# Design review of a nanobody against a glyoxalase-family protein

The target was a glyoxalase/fosfomycin resistance/dioxygenase domain-containing protein from Campylobacterales.

Target sequence, possibly a single domain: MKAITLNLAVKDIKETIKYYKENFDFEVQMLVDESKTIFDTQIKEELNYVWAMIHKDNVSLMLQSIESLKEDVGEFFQNLGASLTMYIEVENVDELYLKIKDKVTIYKEIETTWYGQKEFYIKDINGYILGFTSKNS

Starting nanobody, numbered sequentially along the chain: QVQLVESGGGLVQAGGSLRLSCAASGSVDSIVYVGWYRQAPGKERELVAAINTFLRAIYYADSVKGRFTISRDNAKNTVYLQMNSLKPEDTAVYYCAALLLNESDYYWGQGTQVTVSS

All structures and changes in binding described here were computed, and none was measured.

Trial 1. With alanine 50 to tryptophan and isoleucine 58 to phenylalanine, both in CDR2, the complex was predicted to be far more loosely bound than the starting design. Ala50 had rested against target Phe39, while Ile58 only grazed target Lys36 and Phe39. The variant could not be placed reliably. A large ring at 50 may have crowded target Phe39, though the mutations were not separated.

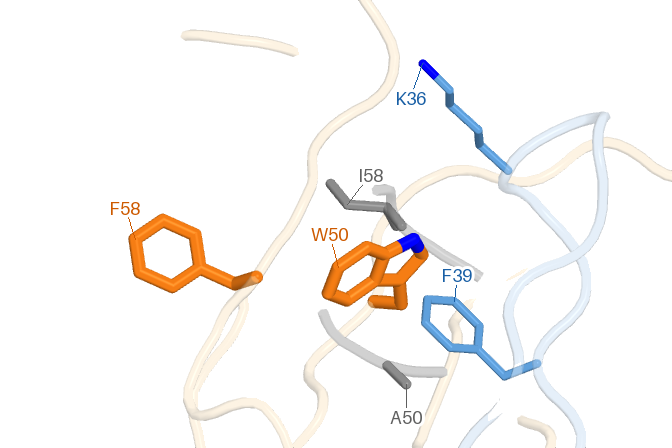
Alanine 50 to tryptophan and isoleucine 58 to phenylalanine near target Lys36 and Phe39, with old side chains gray, new ones orange and target residues blue. Here and below, any dashes link polar atoms that lie close in one sampled model; the text counts only contacts that most of the models share.

Trial 2. The mutation was tyrosine 33 to tryptophan, in CDR1, and predicted binding worsened. Tyr33 had lain against target Met30 and Phe39. Tryptophan often suits such nonpolar neighbours, but no dependable binding arrangement emerged, perhaps because the wider ring did not fit.

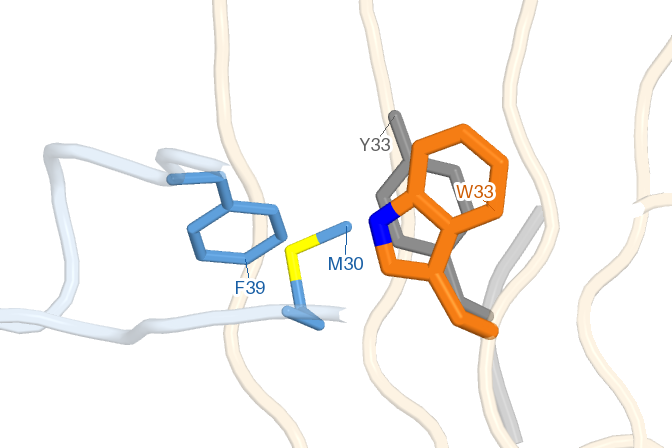
Tyrosine 33 to tryptophan, beside target Met30 and Phe39.

Trial 3. When tyrosine 59 to tryptophan was applied in CDR2, contact with the target was expected to weaken. Tyr59 had leaned on target Phe39, and the variant's position was uncertain. Aromatic character alone was apparently not enough here.

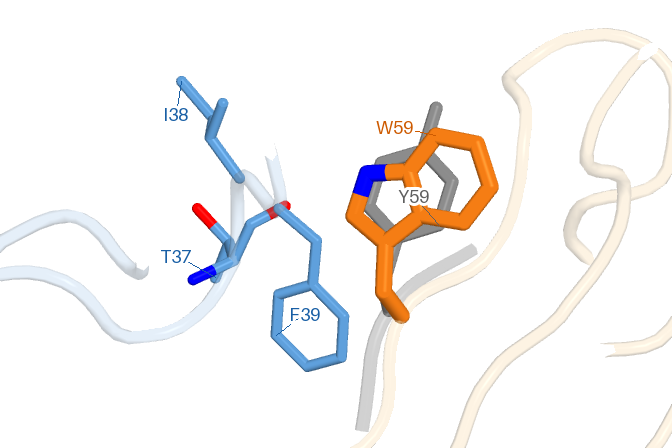
Tyrosine 59 to tryptophan, with target Thr37, Ile38 and Phe39.

Trial 4. Alanine 50 to tyrosine with tyrosine 59 to arginine: a far worse predicted binder. Both original side chains had touched target Phe39, and the model found no convincing placement without them. Added bulk at 50, or a charge replacing the ring at 59, could have spoiled the fit around that phenylalanine.

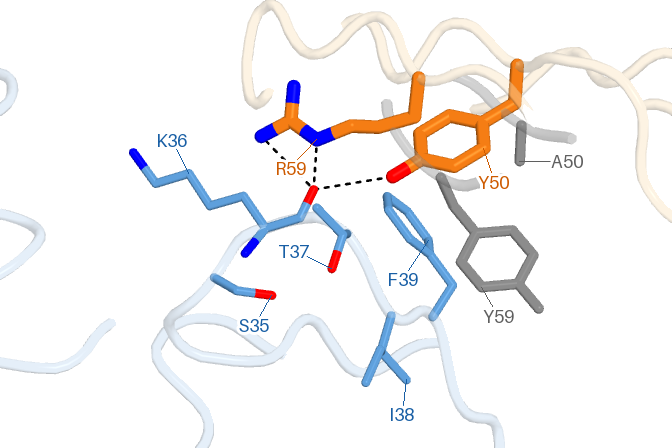
Alanine 50 to tyrosine and tyrosine 59 to arginine, with target Ser35 through Phe39.

Trial 5. With leucine 55 to tyrosine in CDR2 and aspartate 105 to glutamate in CDR3, the modelled complex seemed more loosely bound. Leu55 had nestled against target Val32 and Trp51, whereas Asp105 had no lasting partner. The new contacts could not be established. Suspicion fell on position 55, where a longer, polar-tipped ring might have fitted the hydrophobic patch poorly.

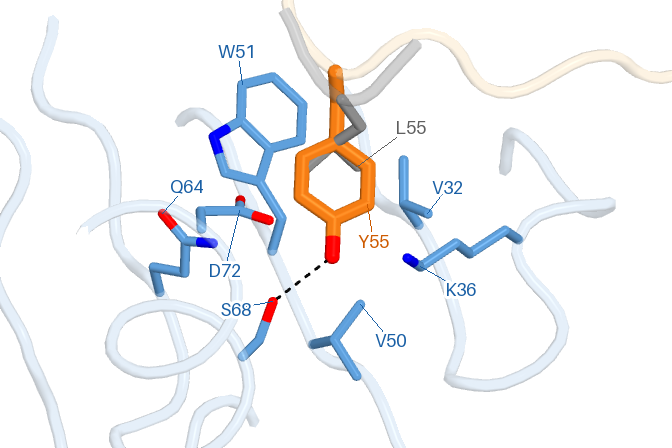
Leucine 55 to tyrosine, with target residues including Val32, Val50 and Trp51.

Trial 6. The mutations were valine 32 to isoleucine and tyrosine 33 to isoleucine, in CDR1, and predicted binding declined. Ile32 kept valine's contacts with target Trp51 and Met53. Ile33 still met target Met30 but exchanged target Phe39 for Trp51, and the binder's Leu99 lost target Met53. The extra branched hydrocarbon seemed to rearrange the packing without improving it.

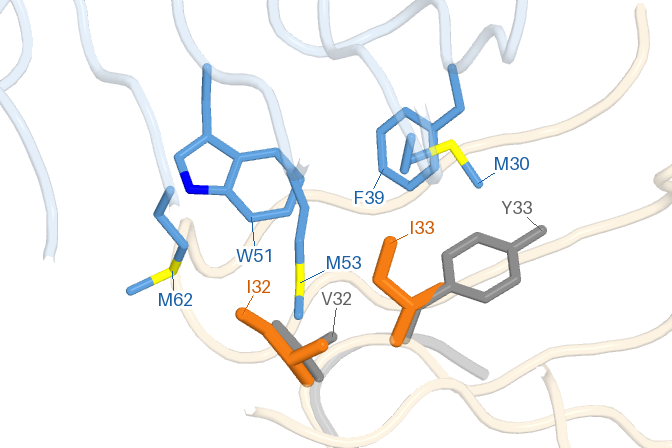
Valine 32 and tyrosine 33 each to isoleucine, with target Met30, Phe39, Trp51 and Met53.

Trial 7. When phenylalanine 54 to leucine in CDR2 was combined with leucine 101 to alanine in CDR3, the interaction was expected to weaken. Phe54 had sat against target Trp51 and Met62, while Leu101 merely brushed target Thr5, Met53 and Met62. No trustworthy placement resulted. Losing the well-packed ring was the likelier cause, although both side chains had shrunk.

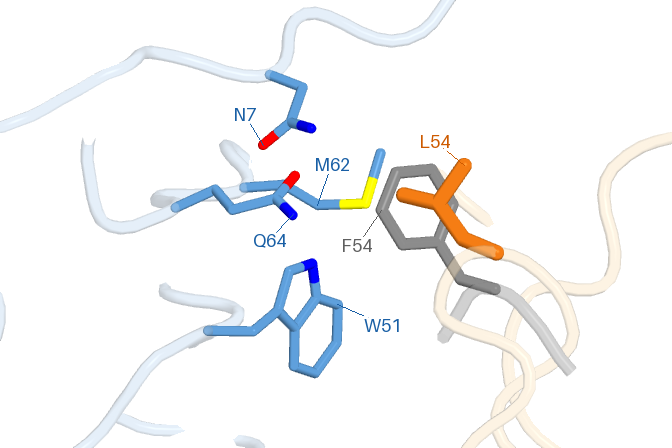
Phenylalanine 54 to leucine, with target Asn7, Trp51, Met62 and Gln64.

Trial 8. Valine 32 to isoleucine with serine 104 to tyrosine: essentially no change in predicted binding. In CDR3, Ser104 had only skimmed the target, whereas Tyr104 lay against target His55 and hydrogen-bonded through its backbone to target Gln29. However, Ile32 lost target Trp51, the binder's Leu99 lost target Met53, and its Tyr106 lost a hydrogen bond to the target Gln29 backbone. Gains and losses may have cancelled, and the starting design remained the current lead.

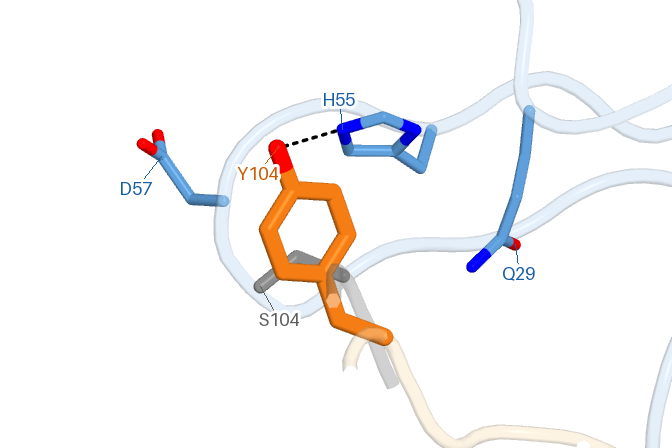
Serine 104 to tyrosine, with target Gln29, His55 and Asp57.

Trial 9. With alanine 57 to arginine and tyrosine 59 to alanine, the complex was predicted to be more loosely bound. In CDR2, Ala57 had tucked against target Lys36 and Phe39, with Tyr59 also on Phe39. The variant's orientation was unresolved. Placing a positive charge near a lysine and removing an aromatic partner were both plausible costs.

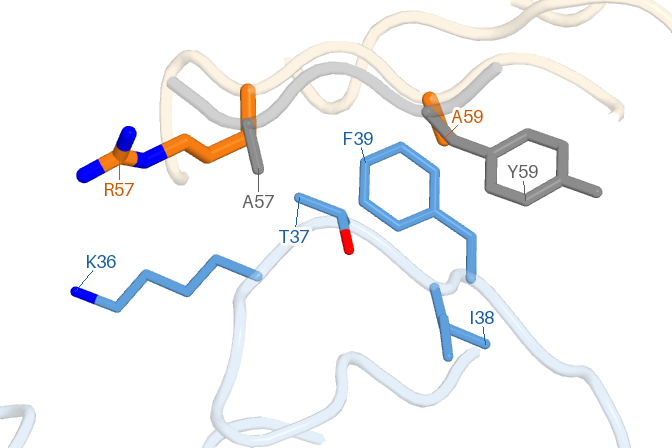
Alanine 57 to arginine and tyrosine 59 to alanine, with target Lys36 through Phe39.

Trial 10. The mutations were tyrosine 59 to phenylalanine and leucine 99 to glutamate, and predicted binding worsened sharply. Tyr59 had touched target Phe39, and Leu99 in CDR3 had covered target Gln29 and Met53. The variant could not be positioned with confidence. Burying a carboxylate against methionine was probably more disruptive than removing a hydroxyl, but neither was tested alone.

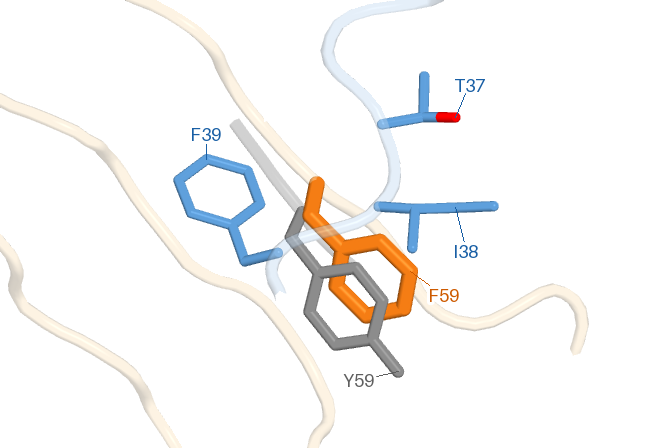
Tyrosine 59 to phenylalanine, with target Thr37, Ile38 and Phe39.

Trial 11. When tyrosine 33 to asparagine and leucine 101 to threonine were applied, contact with the target was expected to strengthen. Asn33 kept target Met30 and gave up Phe39, while Thr101 settled against target Thr5, which leucine had only brushed. Elsewhere, the binder's Tyr59 reached target Ile38 and its Ser104 backbone hydrogen-bonded to target His55, though its Val32 lost target Met53. The smaller, polar side chains may together have let the loops seat better. This variant became the current lead.

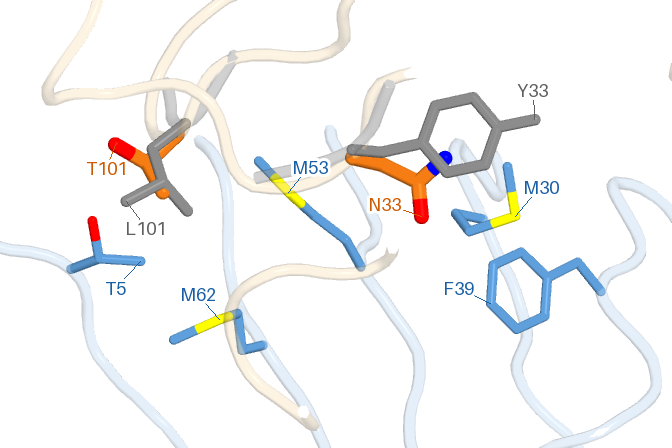
Tyrosine 33 to asparagine and leucine 101 to threonine, with target Thr5, Met30, Phe39 and Met53.

Trial 12. Aspartate 105 to glutamate: no real change in predicted binding against the current lead. Either acid scarcely reached target Gln29, although the binder's Ser104 gained packing against target His55. The longer side chain found no partner and was not kept. This result also pointed toward position 55 as the problem in trial 5, albeit on a different background.

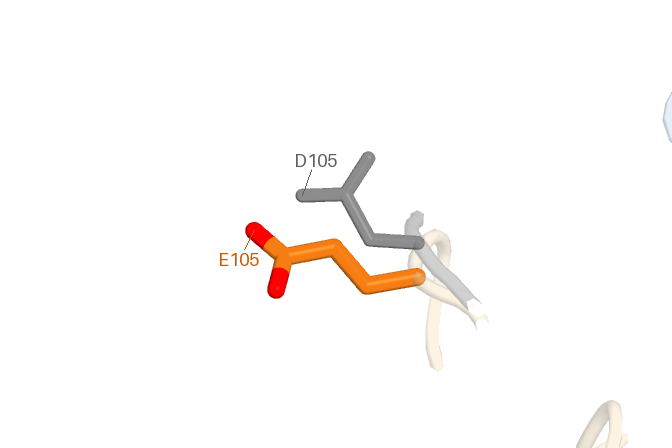
Aspartate 105 to glutamate, with no target residue near enough to be drawn.

Trial 13. With phenylalanine 54 to leucine and serine 104 to tyrosine, the modelled complex seemed more loosely bound. Leu54 kept target Met62 but lost Trp51. Tyr104 spread across target His55, Asp57 and Asn58, retaining its backbone hydrogen bond to target Gln29 but not that to His55. The binder's Asn102 and Glu103 also lost their hydrogen bonds to the target. Since tyrosine at 104 had been tolerated in trial 8, the missing ring at 54 was again the stronger suspect.

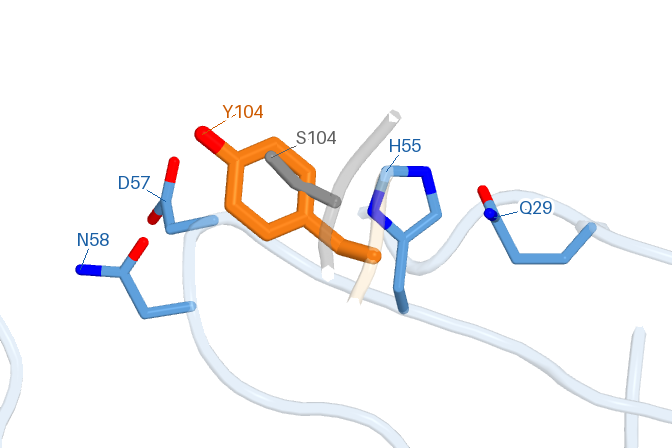
Serine 104 to tyrosine, with target Gln29, His55, Asp57 and Asn58.

Trial 14. The mutations were glutamate 103 to aspartate and serine 104 to glycine, in CDR3, and predicted binding improved. Position 103 gave up its backbone hydrogen bond to target Gln29, while Gly104 kept its own, though not the one to target His55. The binder's Asn102 lost its bonds to target Ile4 and Thr5. In return, the binder's Val32 and Thr101 both met target Met53, and the Thr101 backbone bonded to target Ser60. A trimmer, more flexible loop may have settled more snugly. Both mutations entered the current lead.

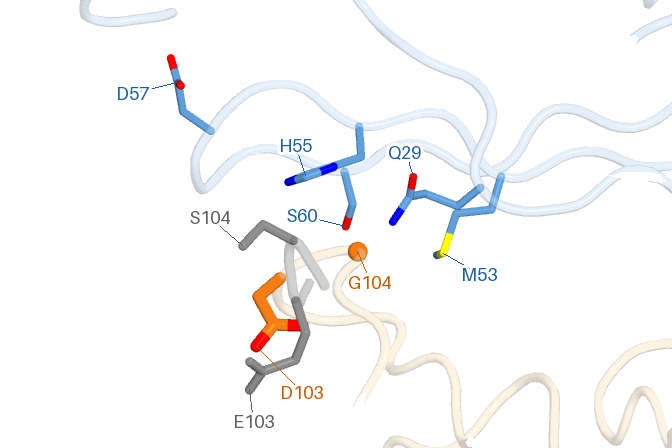
Glutamate 103 to aspartate and serine 104 to glycine, with target Gln29, His55, Asp57 and Ser60.

Trial 15. When alanine 57 to tyrosine and isoleucine 58 to tyrosine were applied, binding was expected to weaken greatly. Tyr57 kept target Lys36 and Phe39, reached target Val32 and hydrogen-bonded to that lysine. Tyr58 stayed as peripheral as isoleucine had been. The binder's Tyr59 gained target Thr37, and its Val32 lost target Met53. These mostly richer contacts did not explain so large a decline.

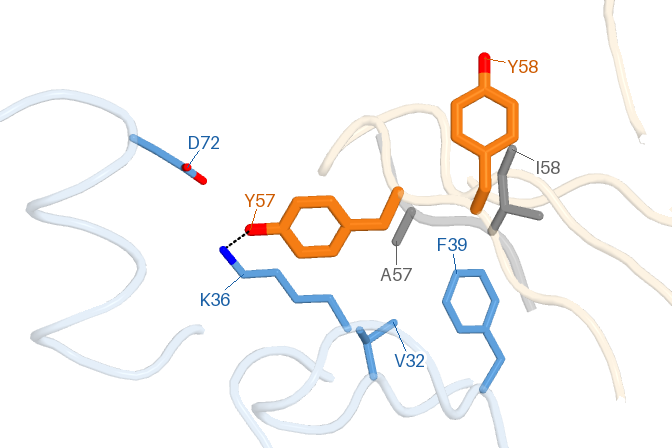
Alanine 57 and isoleucine 58 each to tyrosine, with target Val32, Lys36 and Phe39.

Trial 16. Aspartate 105 to histidine: a better predicted binder. Asp105 had only grazed target Gln29 and His55, whereas His105 hydrogen-bonded to target Asn58 and the backbone of target Asp57. Histidine can donate as well as accept hydrogen bonds, and the swap removed a negative charge near an acidic target residue. Either could explain why it helped where glutamate had not. His105 joined the current lead.

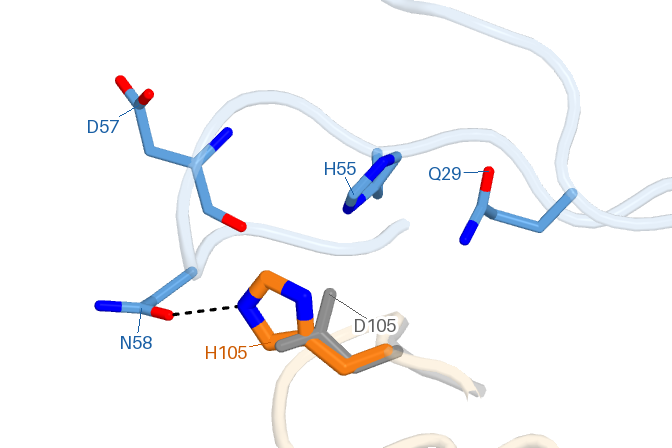
Aspartate 105 to histidine, with target Gln29, His55, Asp57 and Asn58.

Trial 17. With glycine 104 to arginine, the complex was predicted to be far more loosely bound. In the current lead, the Gly104 backbone bonded to both target Gln29 and His55. Arg104 kept only the Gln29 bond and lay against target His55 and Asp57. The binder's Asp103 gained a backbone bond to target Gln29, but its Thr101 lost the bond to target Ser60 and its His105 lost those to target Asp57 and Asn58. The long side chain apparently displaced its neighbours in the remodelled loop.

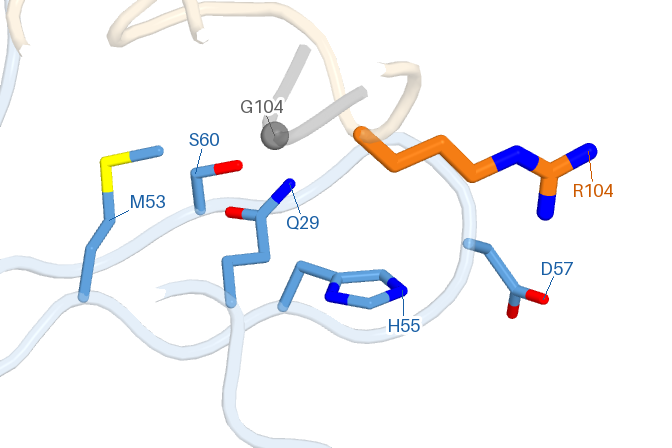
Glycine 104 to arginine, with target Gln29, His55, Asp57 and Ser60.

Trial 18. The mutations were alanine 50 to lysine and glycine 104 to aspartate, and predicted binding worsened greatly. Ala50 had packed against target Phe39, and the Gly104 backbone had bonded to target Gln29 and His55. No credible arrangement was found for the variant. A long, charged side chain against the phenylalanine, or an acid near target Asp57, could each have been responsible.

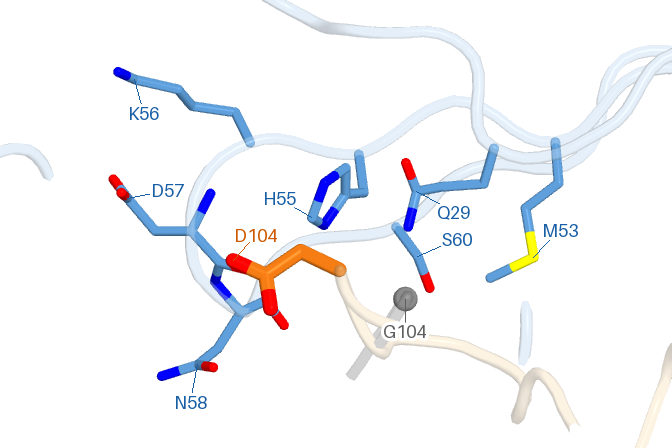
Glycine 104 to aspartate, overlaid on the earlier design's pose, with target Gln29, His55, Asp57 and Asn58.

The best design was that of trial 16, carrying Asn33, Thr101, Asp103, Gly104 and His105. It was predicted to bind far better than the starting design, with moderate confidence in the modelled interface.

Final sequence: QVQLVESGGGLVQAGGSLRLSCAASGSVDSIVNVGWYRQAPGKERELVAAINTFLRAIYYADSVKGRFTISRDNAKNTVYLQMNSLKPEDTAVYYCAALLTNDGHYYWGQGTQVTVSS

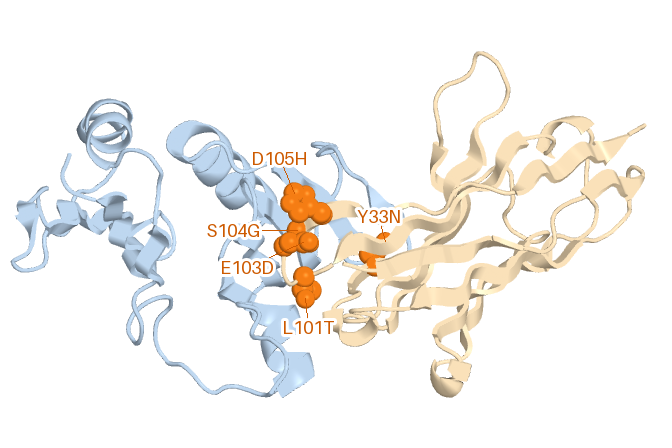
The final complex, with the target pale blue, the binder pale orange and side chains that differ from the start as orange spheres.

The predictions favored preserving the hydrophobic contacts on the target's strands. The binder's Val32, Phe54, Leu55 and Leu99 covered the patch formed by target Val32, Trp51, Met53 and Met62, apparently needing a ring at 54 and aliphatic side chains at 55 and 99. Around target Phe39, they favored small alanines at binder positions 50 and 57, alongside Asn52 and Tyr59. The binder's Asp29 kept a salt bridge to target Lys2 that no trial probed.

The predicted gains came from small or polar residues in the binder: Asn33 beside target Met30, Thr101 at target Thr5 and Ser60, a compact Asp103 and Gly104 with the glycine backbone bonding to target Gln29 and His55, and His105 reaching target Asp57 and Asn58. Of these, only His105 was tested alone.

The predictions argued against tryptophan at binder positions 33 and 59, and against arginine at 104 in the remodelled loop. With less certainty, because the mutations came in pairs, they disfavored bulk or charge at 50 and 57, leucine at 54, tyrosine at 55 and an acid at 99. Overall, they favored a close-fitting CDR3 with well-placed hydrogen bonds over larger side chains that simply touched more of the target.